# A nanobody against a PD(D/E)XK endonuclease domain-containing protein

The starting design was a nanobody that sat against strands and loops of its target, a PD(D/E)XK endonuclease domain-containing protein, using its three binding loops (CDRs) and part of its framework.

Target sequence: MTQNELSTSTIGRHSELLAMAALLADGWSVSEPTVPEAHDLIAVKGDQSLRIQVKTIKLREKCGRPYYVIRGLKNSGQAYDTTDCDVFIGVVGEHVYMTPCTGLTDYWCGTDEASEKWRYLPLKITEKGAIN

Starting design: EVQLQASGGGFVQPGGSLRLSCAASGSTFSRYSIGWFRQAPGKEREFVSAIDGGDDPTSYYADSVKGRFTISRDNSKNTVYLQMNSLRAEDTATYYCAPLADERDPDDDDYWGQGTQVTVSS

Folding the sequences together gives this model.
Amino acid sequence: MTQNELSTSTIGRHSELLAMAALLADGWSVSEPTVPEAHDLIAVKGDQSLRIQVKTIKLREKCGRPYYVIRGLKNSGQAYDTTDCDVFIGVVGEHVYMTPCTGLTDYWCGTDEASEKWRYLPLKITEKGAIN
Amino acid sequence: EVQLQASGGGFVQPGGSLRLSCAASGSTFSRYSIGWFRQAPGKEREFVSAIDGGDDPTSYYADSVKGRFTISRDNSKNTVYLQMNSLRAEDTATYYCAPLADERDPDDDDYWGQGTQVTVSS
């Protein structure tokens, strides 16, 4: 039985919401630009600020090896660089990873190596963050 | 689209060495992550090694080649190298290089090109 597919805009927004949740759990103040920018989010913690591009991670397989891919390309075909964003946040399922923007066309790793190569951001909020 | 050419294969005795090259045309080659793959007759094509794009790349190896093969890149020459040392008969295969995050269909034989043959035999 094939599940109904969600739209790409819904999938992308879901990834952005998970990225925001993970950033909040990690203690960042998170904002979105009011107009389209090269970054999706701005996160601030203390004296640090990050311009963040959020990507839904693609699961790929090449010659029997599974790996995650964050595509570092804009719709124009040009790569994001440090004038565009400071980091990517990649989302796959319930997992959220952060990696620096270094001007590459792709950022990849084996699925079993992602937490070692990229910074894993848990979704879980501490007791202090659980107050409504 | 980046165009890649693998070269440097040859005939070598067990324990010998070869250096393969993966050369590209195009100004953005330094931004691509590049992988080496190989296929022996009658076997599935398999992963050998990969190197990240950029100036501070991480290198990756299949367990069967760790400690014997070294991947490197020279972005000024748009080339990725695979140094193969301590070669064994089981390393005999056609070797291919390809970008890791390519949207093209990897099941298409034209995707891989002709590759470069490495033969290890006494």
């Amino acid at each position: 039985m094939t599940q109904n597919e969600l739209s790409t805009s819904t999938i992308g927004r879901h990834s952005e919401l998970l990225a925001m949740a993970a950033l909040l759990a990690d203690g960042w103040s998170v904002s979105e630009p009011t107009v389209p920018e090269a970054h999706d989010l701005i996160a601030v913690k203390g004296d640090q600020s990050l311009r963040i591009q959020v990507k839904t991670i693609k699961l790929r397989e090449k010659c029997g090896r599974p790996y995650y891919v964050i595509r570092g390309l804009k719709n124009s075909g040009q790569a994001y660089d440090t004038t565009d964003c400071d980091v990517f946040i990649g989302v796959v399922g319930e997992h959220v990873y952060m990696t620096p923007c270094t001007g590459l066309t792709d950022y990849w790793c084996g699925t079993d190596e992602a937490s070692e190569k990229w910074r894993y951001l848990p979704l879980k909020i501490t007791e202090k963050g659980a107050i409504n | 689209e980046v165009q890649l050419q693998a070269s440097g294969g040859g005939f070598v005795q067990p324990g010998g060495s070869l250096r393969l090259s993966c050369a590209a045309s195009g100004s953005t080659f330094s931004r691509y992550s590049i992988g080496w793959f190989r296929q022996a007759p009658g076997k599935e094509r398999e992963f050998v090694s990969a190197i990240d794009g950029g100036d501070d790349p991480t290198s990756y190896y299949a367990d069967s080649v760790k400690g014997r093969f070294t991947i490197s890149r020279d972005n000024s020459k748009n080339t990725v190298y695979l140094q193969m040392n301590s070669l064994r008969a089981e390393d005999t295969a056609t070797y291919y290089c390809a970008p890791l995050a390519d949207e093209r269909d990897p099941d298409d034989d034209d995707y891989w090109g002709q590759g470069t043959q490495v033969t290890v035999s006494s």

Numbering is sequential along each chain, not by antibody convention. CDR1 lay along target Gly103 to Asp106, CDR2 met target Trp108 and Lys117, and CDR3 reached target Lys62, Tyr67 and Arg71. The framework covered target Cys63 and Arg65. Every structure and outcome here reflects a model's prediction, not a laboratory measurement.

## Around target Trp108 and Arg71

Round 1 combined Ser33Asn and Leu100Trp, which together were predicted to be unfavorable to binding. Binder Ser33 had hydrogen-bonded to target Asp106 and Trp108, while Leu100 rested against that tryptophan. The larger side chains may have crowded it, but the variant could not be placed reliably.

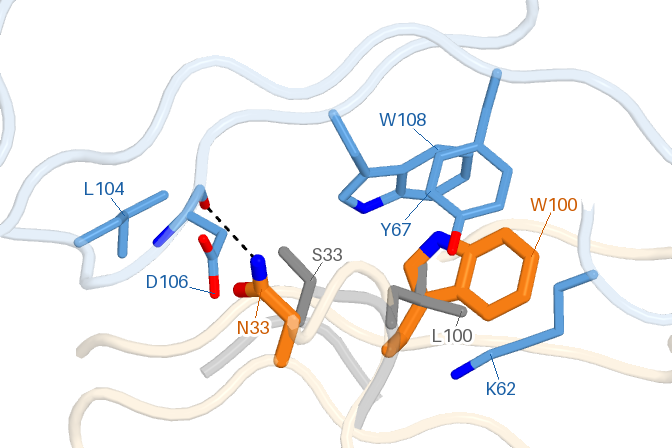
Leu100Trp and Ser33Asn, with old side chains gray, new ones orange, and target residues including Asp106 and Trp108 blue. Each close-up shows one of several predicted models, with close polar atoms joined by dashes; only those that persist from model to model count as bonds in the text.

Round 2 set Leu100Met with Glu103Asp against the starting design: the variant was predicted to bind tighter and was carried forward. Met100 kept leucine's contacts with target Lys62, Tyr67 and Trp108. The shorter Asp103 retained the salt bridge to target Arg71 and added one to Arg60. Better charge pairing may have helped, though neither edit was tested alone.

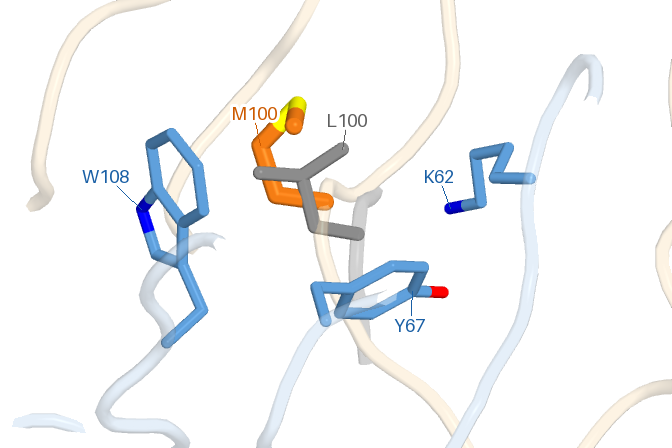
Leu100Met beside target Lys62, Tyr67 and Trp108.

Round 3 introduced Asp102Pro and Arg104Asp, giving, by the model's reckoning, a weaker binder than the best design so far. Proline, which has no amide hydrogen, lost Asp102's backbone hydrogen bond to target Arg60, and binder Asp103 lost its bridge there. Position 104, previously without a lasting partner, only grazed target Arg71.

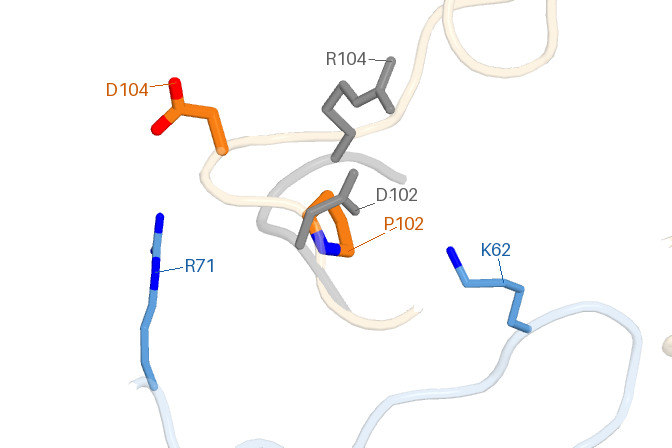
Asp102Pro and Arg104Asp near target Lys62 and Arg71.

In round 4, Ala50Ile appeared favorable to predicted binding and was kept. Both residues touched target Trp108, but isoleucine plausibly filled more of the space beside its ring. Elsewhere, binder Ser33 gained a backbone hydrogen bond to target Asp106, while Asp103 lost its bridge to target Arg71.

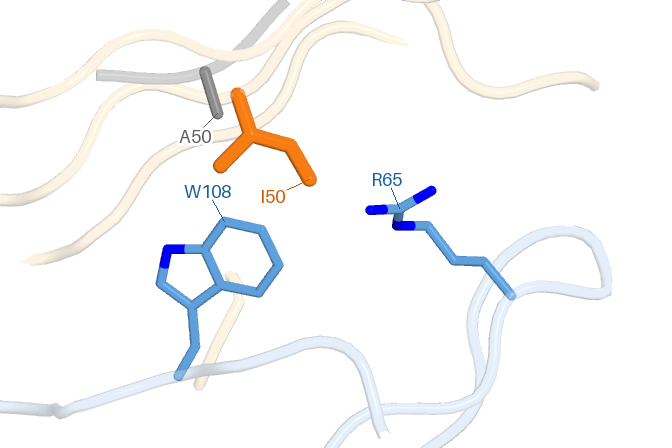
Ala50Ile beside target Arg65 and Trp108.

Round 5 compared Asp52Lys with the best design so far: predicted binding was far weaker. Asp52 had formed a hydrogen bond with target Trp108 and a salt bridge with Lys117. No dependable placement emerged for the variant, but repulsion between the lysines was a likely cause.

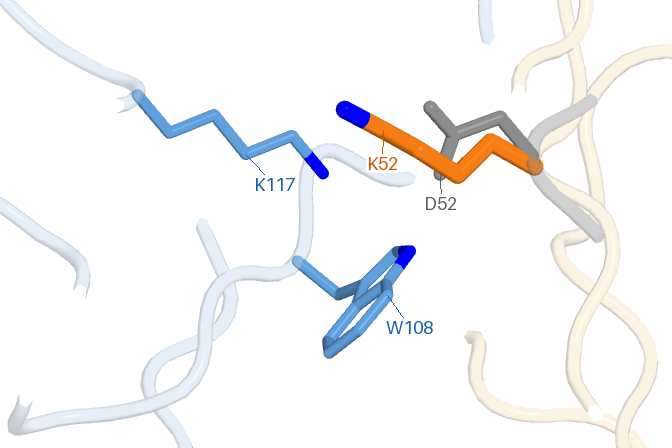
Asp52Lys laid onto the earlier design's pose, near target Trp108 and Lys117.

## CDR1 and target Thr105

Round 6 tried Arg31Lys, which the model judged a weaker binder. Lysine preserved the packing against target Leu104 and Thr105 and even added a backbone hydrogen bond to Thr105, so the contacts did not explain the decline.

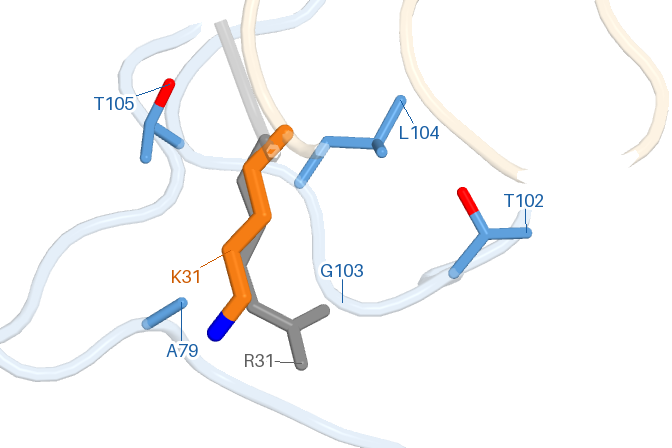
Arg31Lys beside target Gly103, Leu104 and Thr105.

In round 7, Tyr32His was predicted to be strongly unfavorable to binding. Tyrosine had leaned on target Thr105, whereas histidine only brushed Thr105 and Asp106, perhaps because its smaller, more polar ring covered them poorly. Binder Pro99 and Pro106 also lost contacts with target Lys62.

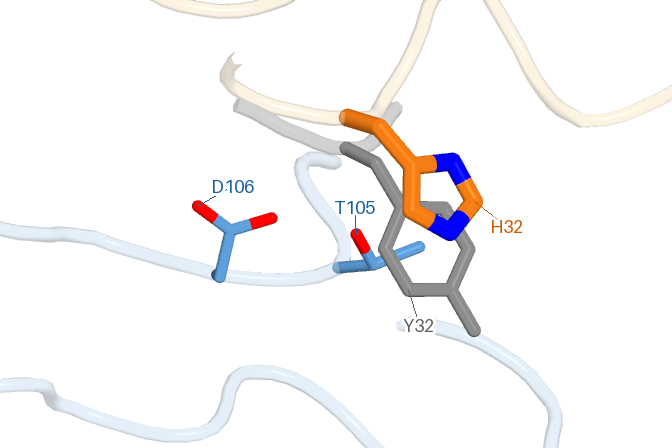
Tyr32His near target Thr105 and Asp106.

## CDR2, CDR3 and their charged neighbors

Round 8 paired Ala101Asp with Pro106Tyr: the variant was predicted to bind tighter and became the best design so far. Ala101 had touched target Asp106, so the edit brought like charges together, normally a cost. Tyr106, like proline, lay against target Lys62, and binder Tyr60 gained contacts with target Arg65 and Asp112. These may have outweighed both the repulsion and binder Ser33's lost hydrogen bonds, but neither edit could be credited alone.

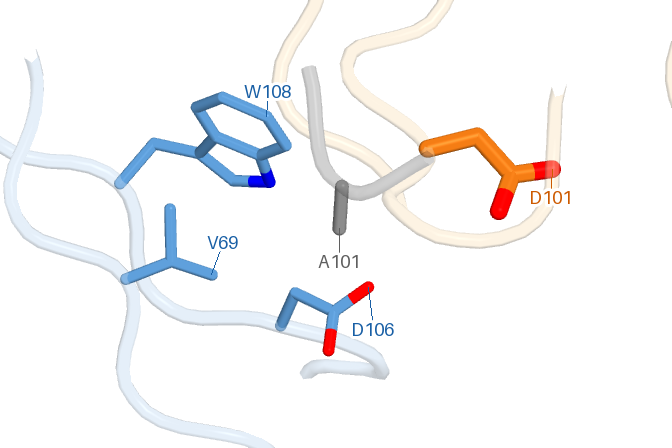
Ala101Asp near target Val69, Asp106 and Trp108.

Round 9 combined Ile50Ala and Tyr106Asp, by the model's reckoning a far weaker binder. Ala50 contacted target Trp108, which isoleucine had by then only skimmed, and the new aspartate hydrogen-bonded to the backbone of target Cys63. However, the nanobody shifted, and its Tyr60 lost target Arg65, Asp112 and Glu113.

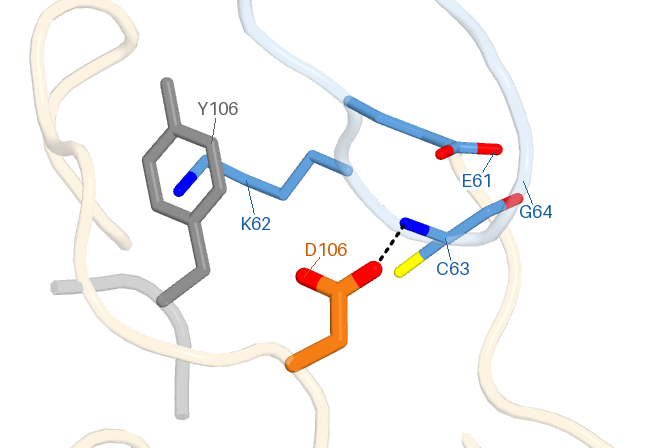
Tyr106Asp near target Lys62 and Cys63, with the old binder laid onto the new pose.

In round 10, Asp52Pro with Asp103Ser appeared strongly unfavorable to predicted binding. Their respective salt bridges, to target Lys117 and Arg71 (present again in the best design so far), gave way to glancing contacts. Leaving both basic residues without these partners probably explained the loss.

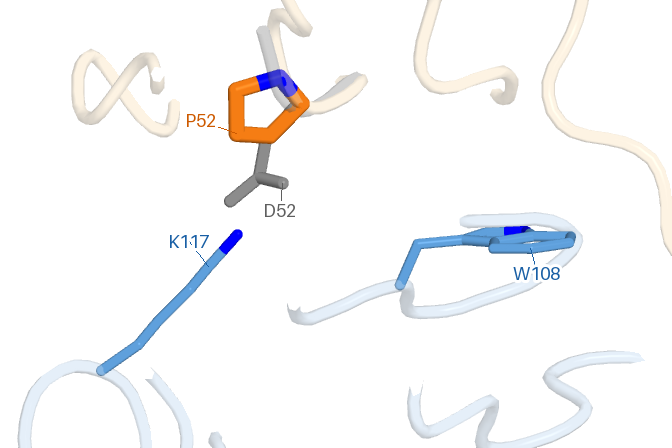
Asp52Pro beside target Trp108 and Lys117.

Round 11 set Tyr106Asp alone against the best design so far: predicted binding was about the same, and tyrosine stayed. Aspartate kept the packing against target Lys62, adding a salt bridge to it and a hydrogen bond to Cys63's backbone. This implicated Ile50Ala, alone or in combination, in round 9's loss.

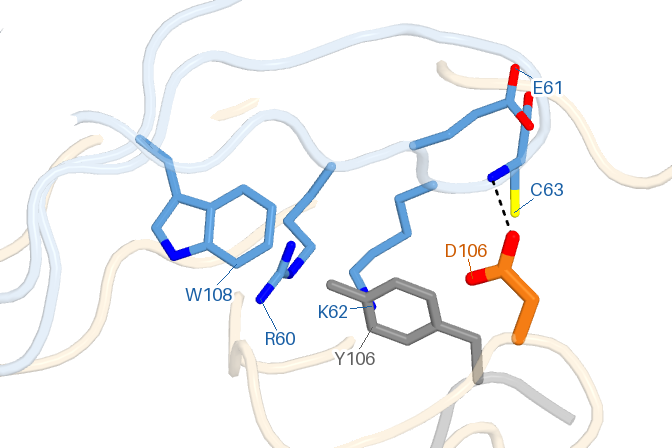
Tyr106Asp beside target Glu61, Lys62 and Cys63.

## Target Thr105 and the basic strand residues

Round 12 retried Arg31Lys, now modelled as about as good a binder as the best design so far, and it was not kept. Packing against target Thr105 disappeared, but the backbone hydrogen bonds survived. The contrast with round 6 suggested that the edit's effect depended on the surrounding design.

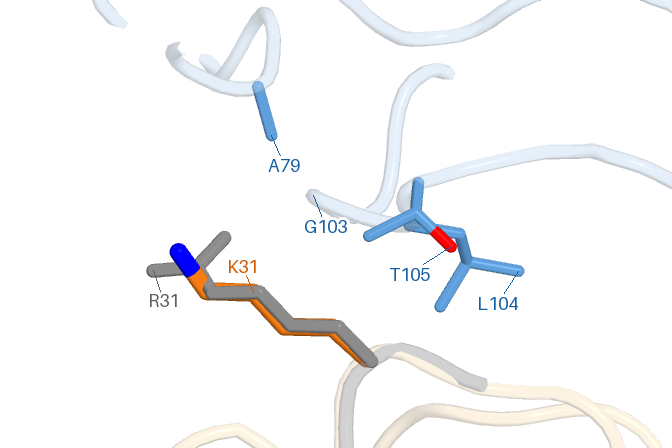
Arg31Lys near target Ala79, Leu104 and Thr105.

In round 13, Asp102Glu seemed inconsequential for predicted binding and was not adopted. Both acids bridged to target Lys58 and Arg60, and the variant added a backbone hydrogen bond to target Asp106. Charge apparently mattered more than length here.

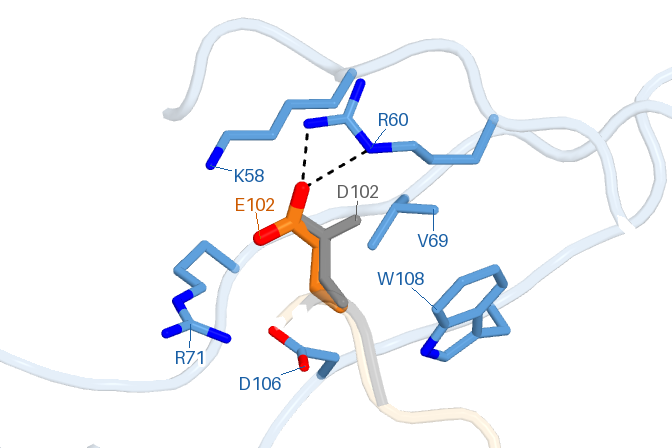
Asp102Glu near target Lys58, Arg60 and Asp106.

Round 14 paired Arg31Thr with Tyr32Phe: predicted binding was about level, so neither was retained. Threonine preserved the backbone pairing with target Thr105 and touched Leu104. Phenylalanine covered target Thr105 as tyrosine had, suggesting that the hydroxyl was dispensable.

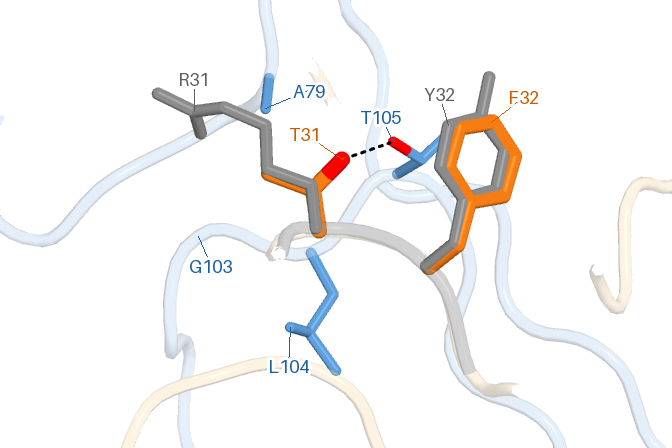
Arg31Thr and Tyr32Phe beside target Leu104 and Thr105.

## Packing from target Thr105 to Trp108

Round 15 introduced Arg31Tyr and Ile50Phe, which the model rated a far weaker binder. Tyr31 kept only the backbone pairing with target Thr105, while Phe50 met target Trp108 more fully than isoleucine had. Binder Tyr32 lost target Thr105, and Tyr60 lost its bond to target Asp112. Either bulky ring may have displaced its neighbors.

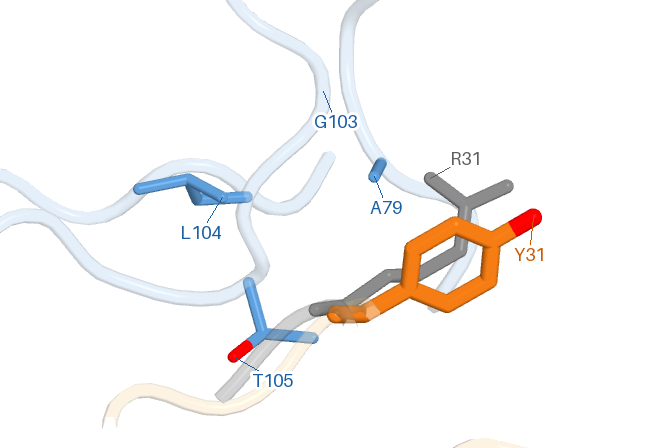
Arg31Tyr near target Gly103, Leu104 and Thr105.

In round 16, the reversions Met100Leu and Tyr106Pro were together predicted to be unfavorable to binding. Leucine kept target Lys62 and Trp108 but lacked methionine's packing against Tyr67, and proline scarcely reached Lys62, where tyrosine had rested. Binder Tyr60 again lost target Arg65 and Asp112. Looser packing at either edited position could have contributed.

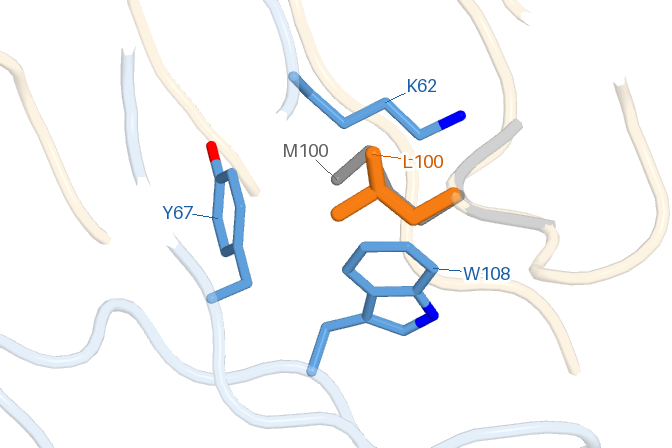
Met100Leu among target Lys62, Tyr67 and Trp108.

Round 17 compared Ser33Phe with the best design so far: the variant was predicted to bind more weakly. Serine had only brushed target Asp106, whereas phenylalanine reached Leu104, Tyr107 and Trp108. Yet binder Asp52 lost its salt bridge to target Lys117, which may have cost more than the packing gained.

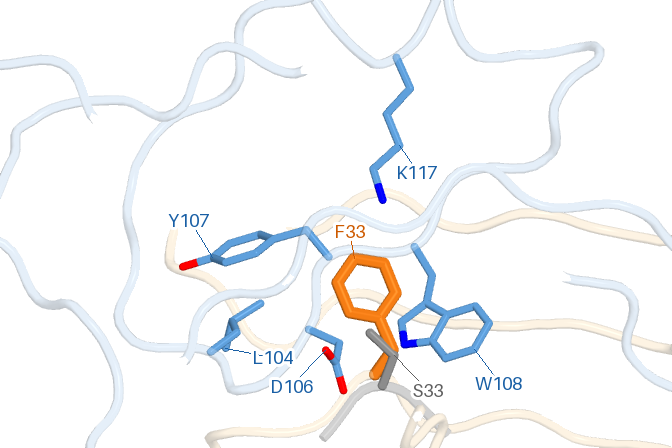
Ser33Phe near target Leu104, Tyr107, Trp108 and Lys117.

## The whole interface

The overall best design came from round 8 and carried Ala50Ile, Leu100Met, Ala101Asp, Glu103Asp and Pro106Tyr. It was predicted to bind far better than the start, with a confidently modelled interface.

Final design: EVQLQASGGGFVQPGGSLRLSCAASGSTFSRYSIGWFRQAPGKEREFVSIIDGGDDPTSYYADSVKGRFTISRDNSKNTVYLQMNSLRAEDTATYYCAPMDDDRDYDDDDYWGQGTQVTVSS

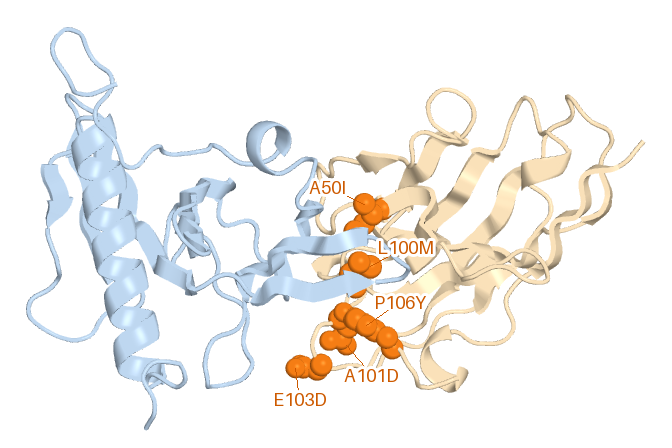
The final complex, with the target pale blue, the binder pale orange and side chains that differ from the start as orange spheres.

The predictions favored acidic binder residues facing the target's basic ones: Asp52 for Lys117, Asp or Glu at 102 for Lys58 and Arg60, and Asp103 for Arg71. Near target Trp108 they favored medium-sized hydrophobic side chains, Ile50 and, less certainly, Met100, alongside a small Ser33. Target Thr105 suited a six-membered aromatic ring at binder position 32 and backbone hydrogen bonding from 31. Binder position 106 accepted Tyr or Asp against target Lys62. The unedited framework supplied Phe37, Arg45 and Trp112 around target Cys63, and Phe47 and Tyr60 against target Arg65.

The predictions argued against lysine at binder position 52, histidine at 32 and bulk at 33. On the less direct evidence of paired edits, they also disfavored proline at 52 or 102 and phenylalanine at 50.